Side-chain swaps in a minibinder against glutathione S-transferase

The target was a glutathione S-transferase from Alphaproteobacteria.

Target sequence: MIYKVLTADQLAEVERGGLMQAPVDIADGYVHFSTSKQVQETLSTWFWDQTGCVLVSVSSNDFGPDLKWEVSRGGDFFPHVYAEVREYHISSIWPLDEFDADGSPLAPEFVLRQPEPTSKPERKA

Starting binder sequence: MSVLERNLRRIARAAGLSERDFRRFYRAVERARRAGRKVGSREALAILADLFFPEEVRRHMSLR

Co-folded model of the target and the binder:
Amino acid sequence: MIYKVLTADQLAEVERGGLMQAPVDIADGYVHFSTSKQVQETLSTWFWDQTGCVLVSVSSNDFGPDLKWEVSRGGDFFPHVYAEVREYHISSIWPLDEFDADGSPLAPEFVLRQPEPTSKPERKA
Amino acid sequence: MSVLERNLRRIARAAGLSERDFRRFYRAVERARRAGRKVGSREALAILADLFFPEEVRRHMSLR
Repeated sequence: MIYKVLTADQLAEVERGGLMQAPVDIADGYVHFSTSKQVQETLSTWFWDQTGCVLVSVSSNDFGPDLKWEVSRGGDFFPHVYAEVREYHISSIWPLDEFDADGSPLAPEFVLRQPEPTSKPERKA
Repeated sequence: MSVLERNLRRIARAAGLSERDFRRFYRAVERARRAGRKVGSREALAILADLFFPEEVRRHMSLR
């Protein structure tokens, strides 16, 4: 499983039969996702003090060669989907209604316990 | 370090800001707060975009 944070408006667009995408996905030409081990850092960096967000999961296996693991500034590999992502790809949805002391939404405990996809490359030491 | 400063440094690190540019960002956020604005991550990113408009900053703002 791989995970994406959506605003309420972005989820509503998906539920109307539109694409799952944030403005950065449009700018970069692929849909950004996080693994279970990356999601909390995404929330703490980009979503502190934001209410009404949800976390969605999709299967990394649903995209074949359109799923690419690409390195970021931190040297870790992030899952990027070079395809349309739509409502029928969604496996689960969690409201992000709990926050830490810094105001970051908390990822659900179930999500944090999940393994990363086996397709993720190993980082160099 | 305050919660606000810690959160702003997370954004600044991800956006690749120099320490000088971080201080400009921080001061702009503090000015907005003194003017009565509630500054969460979305508002902080809007302030960052208004200050700098580099492509990397706009792209990071778009991660919403």

All structures and outcomes described here were predicted by computation and judged at the binding interface, rather than measured.

With the swaps Ser41→Pro and Glu56→Asp, the binder was predicted to bind far less readily than the starting design, which served as the reference. Binder Ser41, in helix 3, had hydrogen-bonded to the backbone of target Trp46 and Trp48, while Glu56 only grazed target Arg73. The variant could not be placed reliably on the target. Proline has neither a hydroxyl nor a backbone NH, making it the likelier cause, though the swaps were not tested separately.

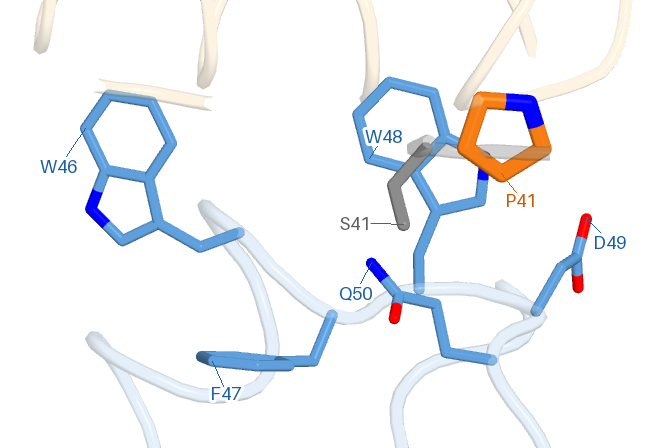
Ser41→Pro beside target Trp46, Phe47 and Trp48, with the old side chain gray, the new one orange and target residues blue. Each close-up shows one of several predicted models, with close polar atoms joined by dashes; the text counts only contacts that most of the models share.

For Leu8→Ser with Leu45→Phe, the prediction was much worse binding. Binder Leu8, in helix 1, had rested against target Trp48, and Leu45, in helix 3, against target Trp46. No dependable complex emerged. Serine may have offered too little nonpolar surface to one tryptophan, or phenylalanine too much bulk to the other.

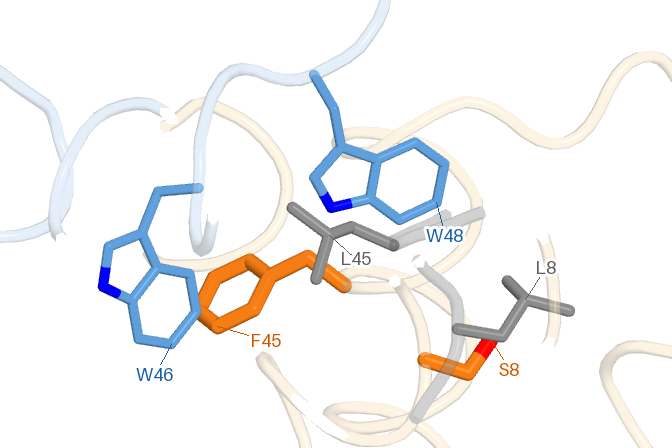
Leu8→Ser and Leu45→Phe with target Trp46 and Trp48.

The variant carrying Arg6→Leu and Ala44→Gly was expected to bind far less tightly than the reference. Binder Arg6 had formed a salt bridge with target Asp102, and Ala44 had touched target Trp48. Leucine removed the charge, while glycine removed a methyl group and may have loosened helix 3. Either could explain why the variant's position was uncertain.

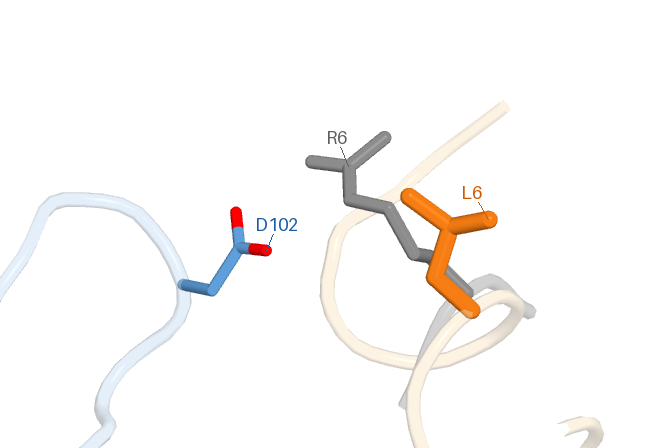
Arg6→Leu near target Asp102, with the variant laid onto the earlier pose.

Binding was next computed for Val39→Leu with Arg42→Pro, and came out far weaker than for the reference. Binder Val39, in a loop, had only brushed target Trp48 and Asp49, as Arg42 had target Gln50. Such marginal contacts did not explain the loss of a credible complex. Proline may instead have distorted helix 3 right beside binder Ser41.

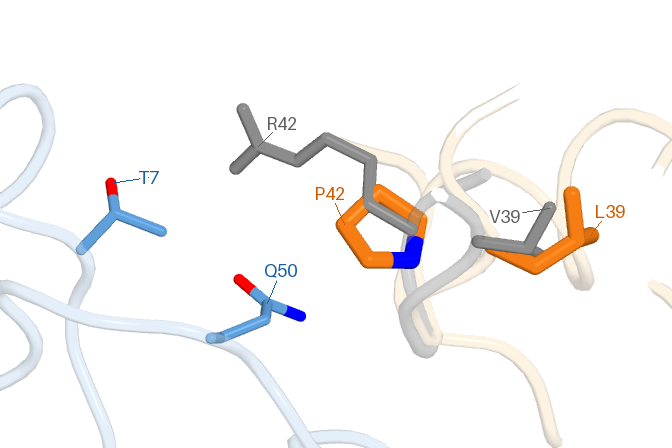
Val39→Leu and Arg42→Pro with target Thr7 and Gln50.

Given Leu8→Gln and Arg10→Glu, the modelled binder bound far less readily and had no well-defined placement. Binder Arg10 had lain along target Ser44 and Thr45 and paired with target Asp102, so reversing its charge probably turned attraction into repulsion. Glutamine, like serine earlier, put a polar group where binder Leu8 had met target Trp48.

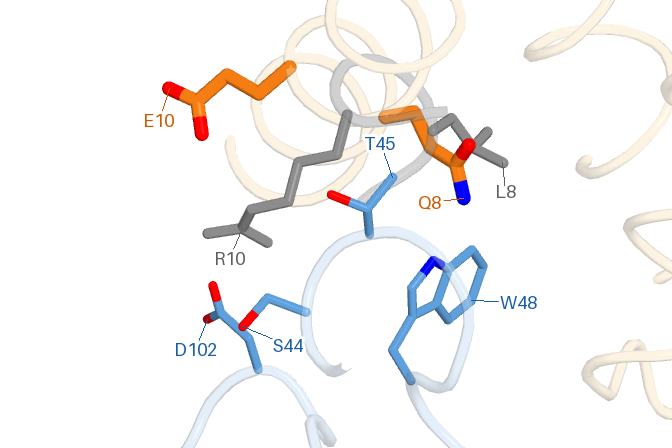
Leu8→Gln and Arg10→Glu laid onto the earlier pose, with target Ser44, Thr45, Trp48 and Asp102.

The forecast for Asn7→Met, Arg10→Tyr, Val39→Ala and Leu63→Val together was much worse binding. Binder Asn7 had done two jobs, lying against target Trp48 and hydrogen-bonding to the backbone of target Asp102. Methionine could not donate that bond, and tyrosine could not keep the salt bridge of Arg10. The other swaps shortened loop side chains, including Leu63, which had contacted target Val24 and Trp46. With no trustworthy structure, the loss could not be apportioned.

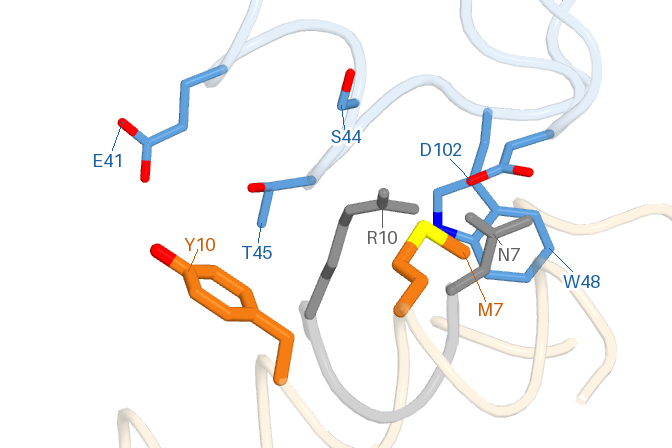
Asn7→Met and Arg10→Tyr laid onto the earlier pose, with target Ser44, Thr45, Trp48 and Asp102.

A variant with Asn7→Leu and Arg10→Asn was predicted to hold the target far less tightly than the reference. Its placement was again doubtful, this time with the loops unchanged. Leucine is about the size of asparagine but lacks its amide, and asparagine lacks arginine's reach and charge, suggesting that at least one of these polar links to target Asp102 mattered.

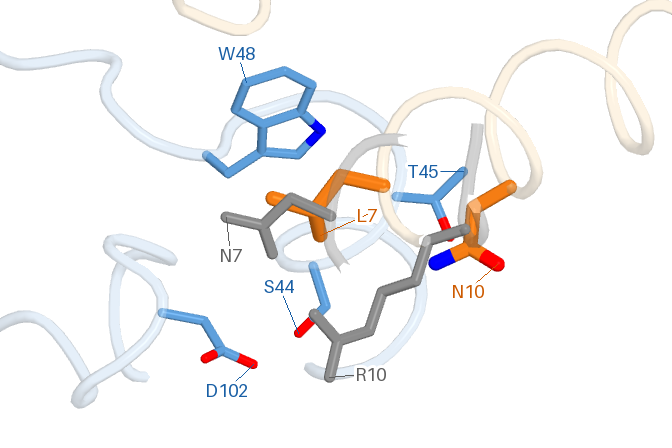
Asn7→Leu and Arg10→Asn with target Ser44, Thr45, Trp48 and Asp102.

When Leu45→Phe and Arg64→Phe were assessed, computed binding was weaker than for the reference. Binder Leu45 had met target Trp46, and the terminal Arg64 had leaned on target Phe47. Neither variant containing Phe45 gave a reliable complex, hinting that a rigid ring fitted poorly there, although that swap never appeared alone.

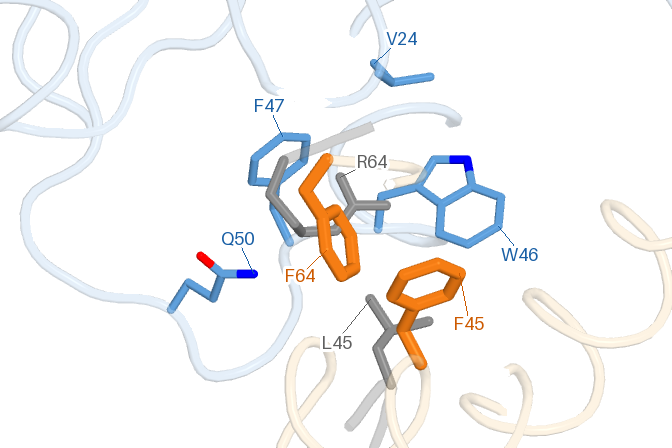
Leu45→Phe and Arg64→Phe with target Val24, Trp46, Phe47 and Gln50.

With Ser41→Trp and Arg42→Lys, the binder was expected to engage the target far less readily. Lysine conserved the charge of a peripheral residue, so suspicion fell on tryptophan. The small binder Ser41 had nestled against target Phe47 and Trp48, where an indole would probably obstruct the close approach needed for backbone hydrogen bonds. No convincing bound arrangement was found.

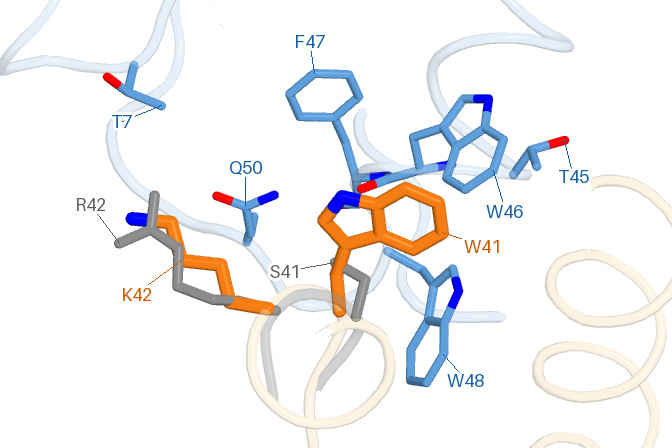
Ser41→Trp and Arg42→Lys laid onto the earlier pose, with target Trp46, Phe47, Trp48 and Gln50.

For Ile11→Met with Leu63→Gln, the prediction was better binding. In helix 1, binder Ile11 had contacted target Trp48, whereas the longer, flexible methionine reached both target Trp46 and Trp48. Binder Arg10 also gained a hydrogen bond to the backbone of target Ser44. These gains apparently outweighed the contacts with target Val24 and Trp46 that Gln63 gave up. Both swaps were kept in a new reference.

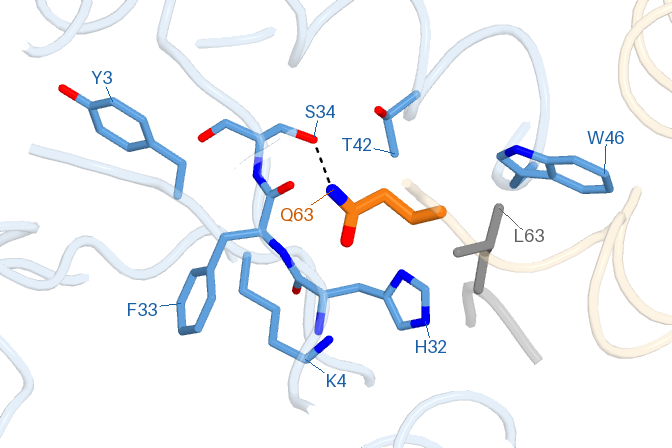
Leu63→Gln, with the old binder laid onto the new pose and target residues including His32, Phe33 and Trp46.

The variant combining Arg10→Lys and Ser62→Asp was expected to bind more tightly than the reference. Binder Lys10 stayed against target Ser44 and Thr45, but formed its salt bridge with target Glu41 instead of Asp102 and lost the backbone hydrogen bond. Binder Asp62, replacing a serine that by now had no lasting contact, sat near the like charge of target Asp28. These contacts did not readily explain the gain. The variant became the reference.

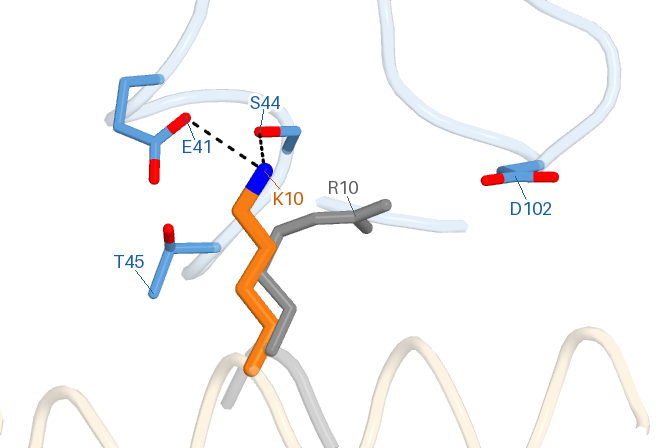
Arg10→Lys with target Glu41, Ser44, Thr45 and Asp102.

Assessed together, Val3→Arg, Ala15→Ile, Gly16→Glu and His60→Gly gave stronger predicted binding than the reference. Binder Arg3 kept valine's contact with target Asp102, adding a hydrogen bond to its backbone and a salt bridge to target Asp49. Binder Ile15 settled against target Trp46 and Glu16 against target Arg73, which their smaller predecessors had scarcely reached. Gly60 surrendered only a faint contact with target Trp46, and binder Lys10 switched from target Glu41 to Asp102. Charge pairing and fuller packing may both have helped, but no swap was isolated. All four passed into the new reference.

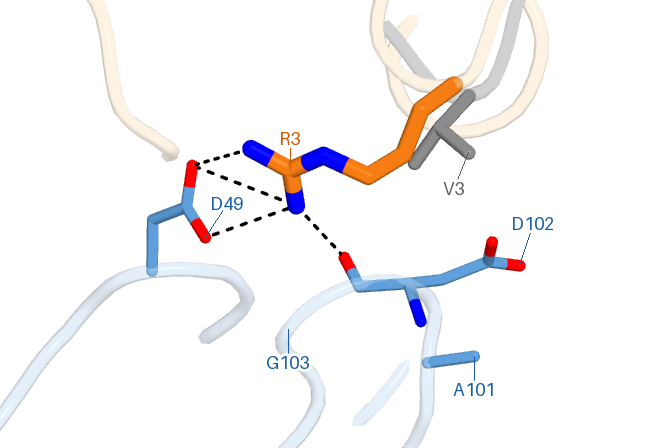
Val3→Arg with target Asp49, Ala101, Asp102 and Gly103.

Carrying Leu4→Phe and Met11→Tyr, the modelled binder bound far less readily. Binder Leu4 had adjoined target Trp48, and Met11 had spanned both target tryptophans. The variant lacked a secure placement, perhaps because stiff aromatic rings could not adapt to a surface that aliphatic chains had fitted.

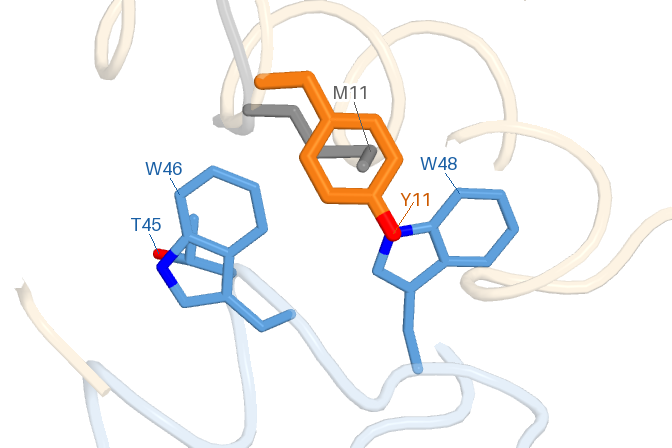
Met11→Tyr with target Thr45, Trp46 and Trp48.

The forecast for Val29→Ala with Arg64→Gln was essentially unchanged binding. Binder position 29, in helix 2, made no persistent target contact with either side chain. Arg64 had also disengaged by this stage, and glutamine merely skimmed target Ser72 and Phe78. Neither swap was retained.

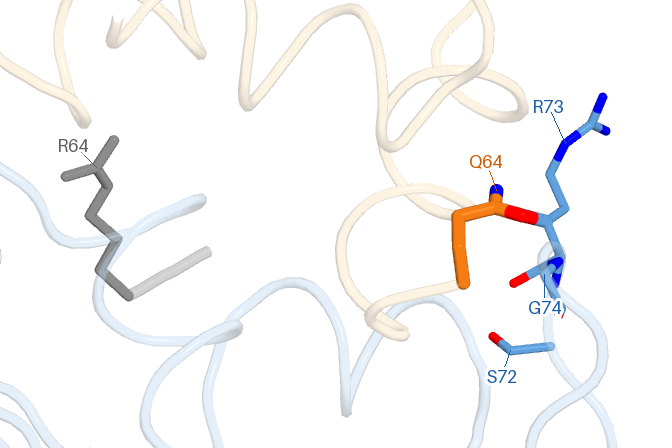
Arg64→Gln near target Ser72, Arg73 and Gly74, with the old binder laid onto the new pose.

The Gly60→Tyr and Met61→Leu variant was predicted to bind less tightly than the reference. Both original residues lay in binder helix 4 without steady target contacts. Tyr60 gained only glancing contact with target Val24 and Trp46, and Leu61 gained none, leaving the decline unexplained.

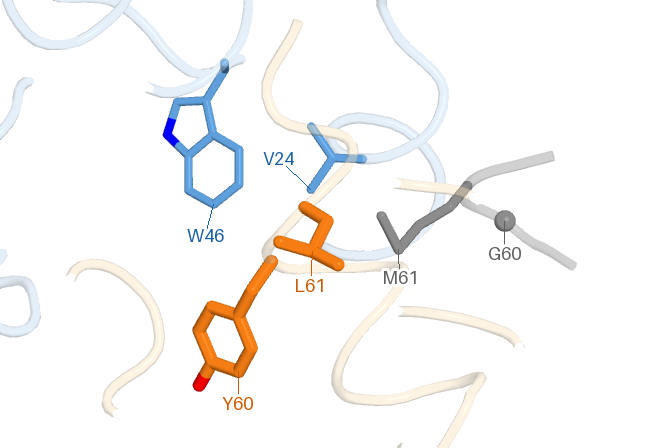
Gly60→Tyr and Met61→Leu with target Val24 and Trp46, the old binder laid onto the new pose.

Binding computed for Asn7→Phe with Ser41→Tyr was far weaker than for the reference. Binder Asn7 had bonded to the backbone of target Asp102, and Ser41 by now bonded to target Gln50 as well as to the backbone of target Trp46 and Trp48. The variant's geometry was unresolved, but large rings probably could not reproduce these short polar links.

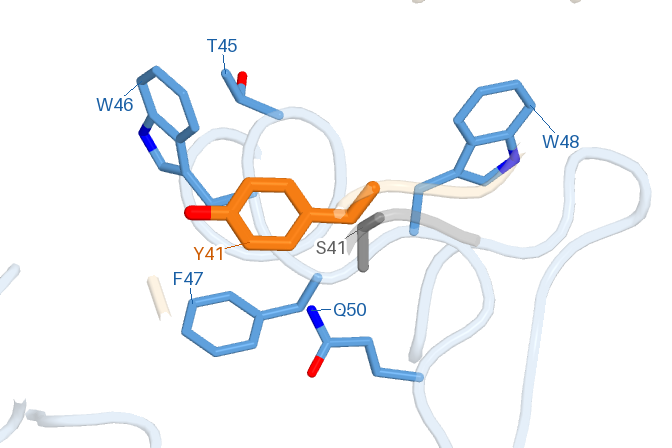
Ser41→Tyr with target Trp46, Phe47, Trp48 and Gln50.

With Arg3→Ala and Gly60→Leu, the binder was expected to bind less readily. Binder Ala3 still touched target Asp102 but lost the hydrogen bond to it and the salt bridge to target Asp49, and binder Lys10 lost its own bridge to target Asp102. This supported a role for Arg3. However, Leu60, which just grazed target Arg73, might have contributed, since the earlier variant enlarging that position had also declined.

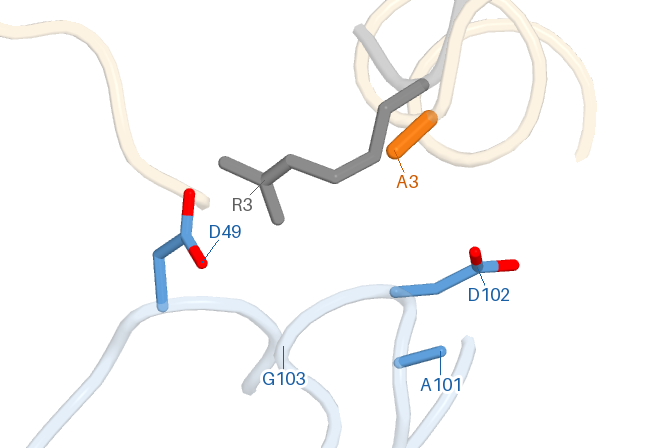
Arg3→Ala with target Asp49, Ala101, Asp102 and Gly103.

For Leu4→Phe with Ala44→Asn, the prediction was much worse binding. Binder Phe4 maintained contact with target Trp48, but Asn44 hardly met the residue against which alanine had fitted, and binder Lys10 lost its salt bridge to target Asp102. A larger, polar side chain may have been unsuited to position 44, although Phe4 had now appeared in two poor variants and could not be cleared.

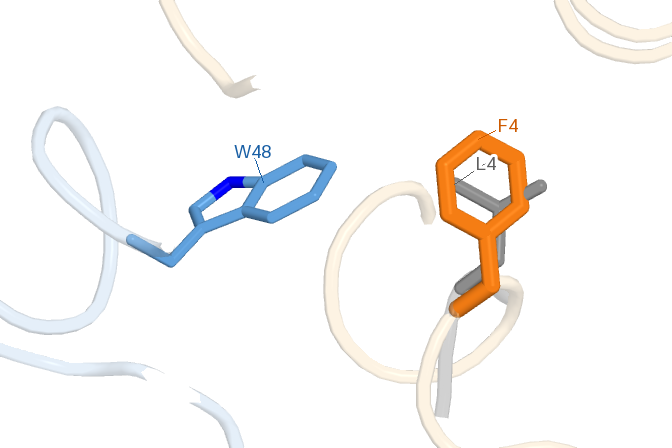
Leu4→Phe with target Trp48.

The variant with Asn7→Val and Ser41→Met was expected to bind far less tightly than the reference. Neither nonpolar side chain could replace the hydrogen bonds that binder Asn7 and Ser41 had donated to the target backbone, and no reliable complex formed. Every replacement tried at either position had accompanied a large loss, though always alongside other swaps.

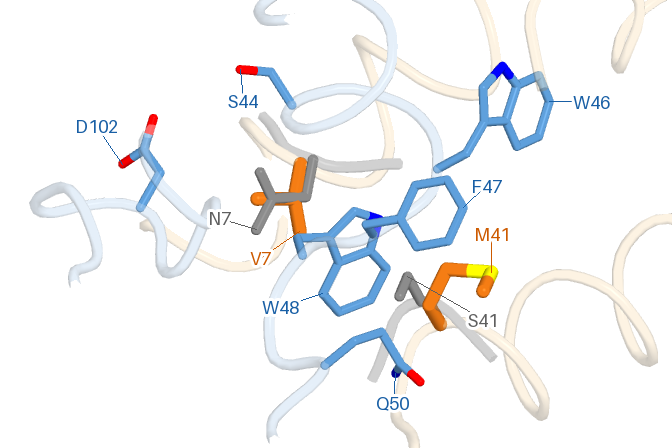
Asn7→Val and Ser41→Met with target Trp46, Phe47, Trp48, Gln50 and Asp102.

The best design therefore carried Val3→Arg, Arg10→Lys, Ile11→Met, Ala15→Ile, Gly16→Glu, His60→Gly, Ser62→Asp and Leu63→Gln. It was predicted to bind far better than the starting design, through a confidently modelled interface.

Final binder sequence: MSRLERNLRKMARAIELSERDFRRFYRAVERARRAGRKVGSREALAILADLFFPEEVRRGMDQR

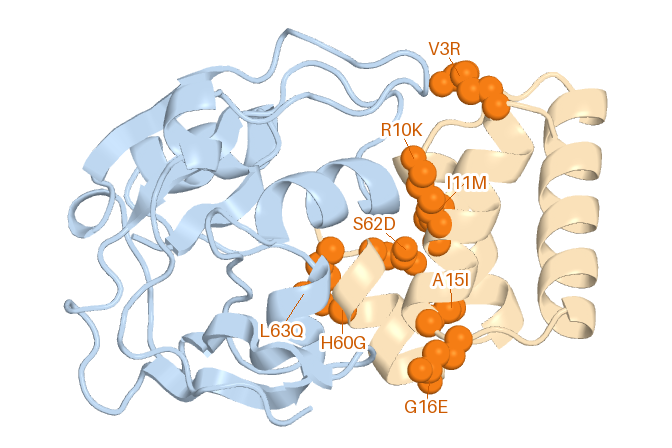
The final complex, with the target pale blue, the binder pale orange and side chains that differ from the start as orange spheres.

The predictions favored a binder that surrounded target Trp46 and Trp48 with nonpolar, nonaromatic side chains from helices 1 and 3. Binder Leu4, Leu8 and the small Ala44 covered target Trp48; binder Ala14, Ile15 and Leu45 covered target Trp46; and a flexible Met11 spanned both. Compact polar residues, binder Asn7 and Ser41, bonded to the target backbone. Positive side chains at binder positions 3, 6 and 10 paired with target Asp49 and Asp102, and binder Glu16 rested against target Arg73, while the binder's C-terminal end supplied no lasting contacts.

Because the swaps came in groups, the cautions remained inferences. The predictions argued against replacing binder Asn7 or Ser41, removing the positive charges from helix 1, making position 8 polar, departing from alanine at 44, placing aromatic rings at 4, 11 or 45, enlarging Gly60, or introducing proline at 41 or 42.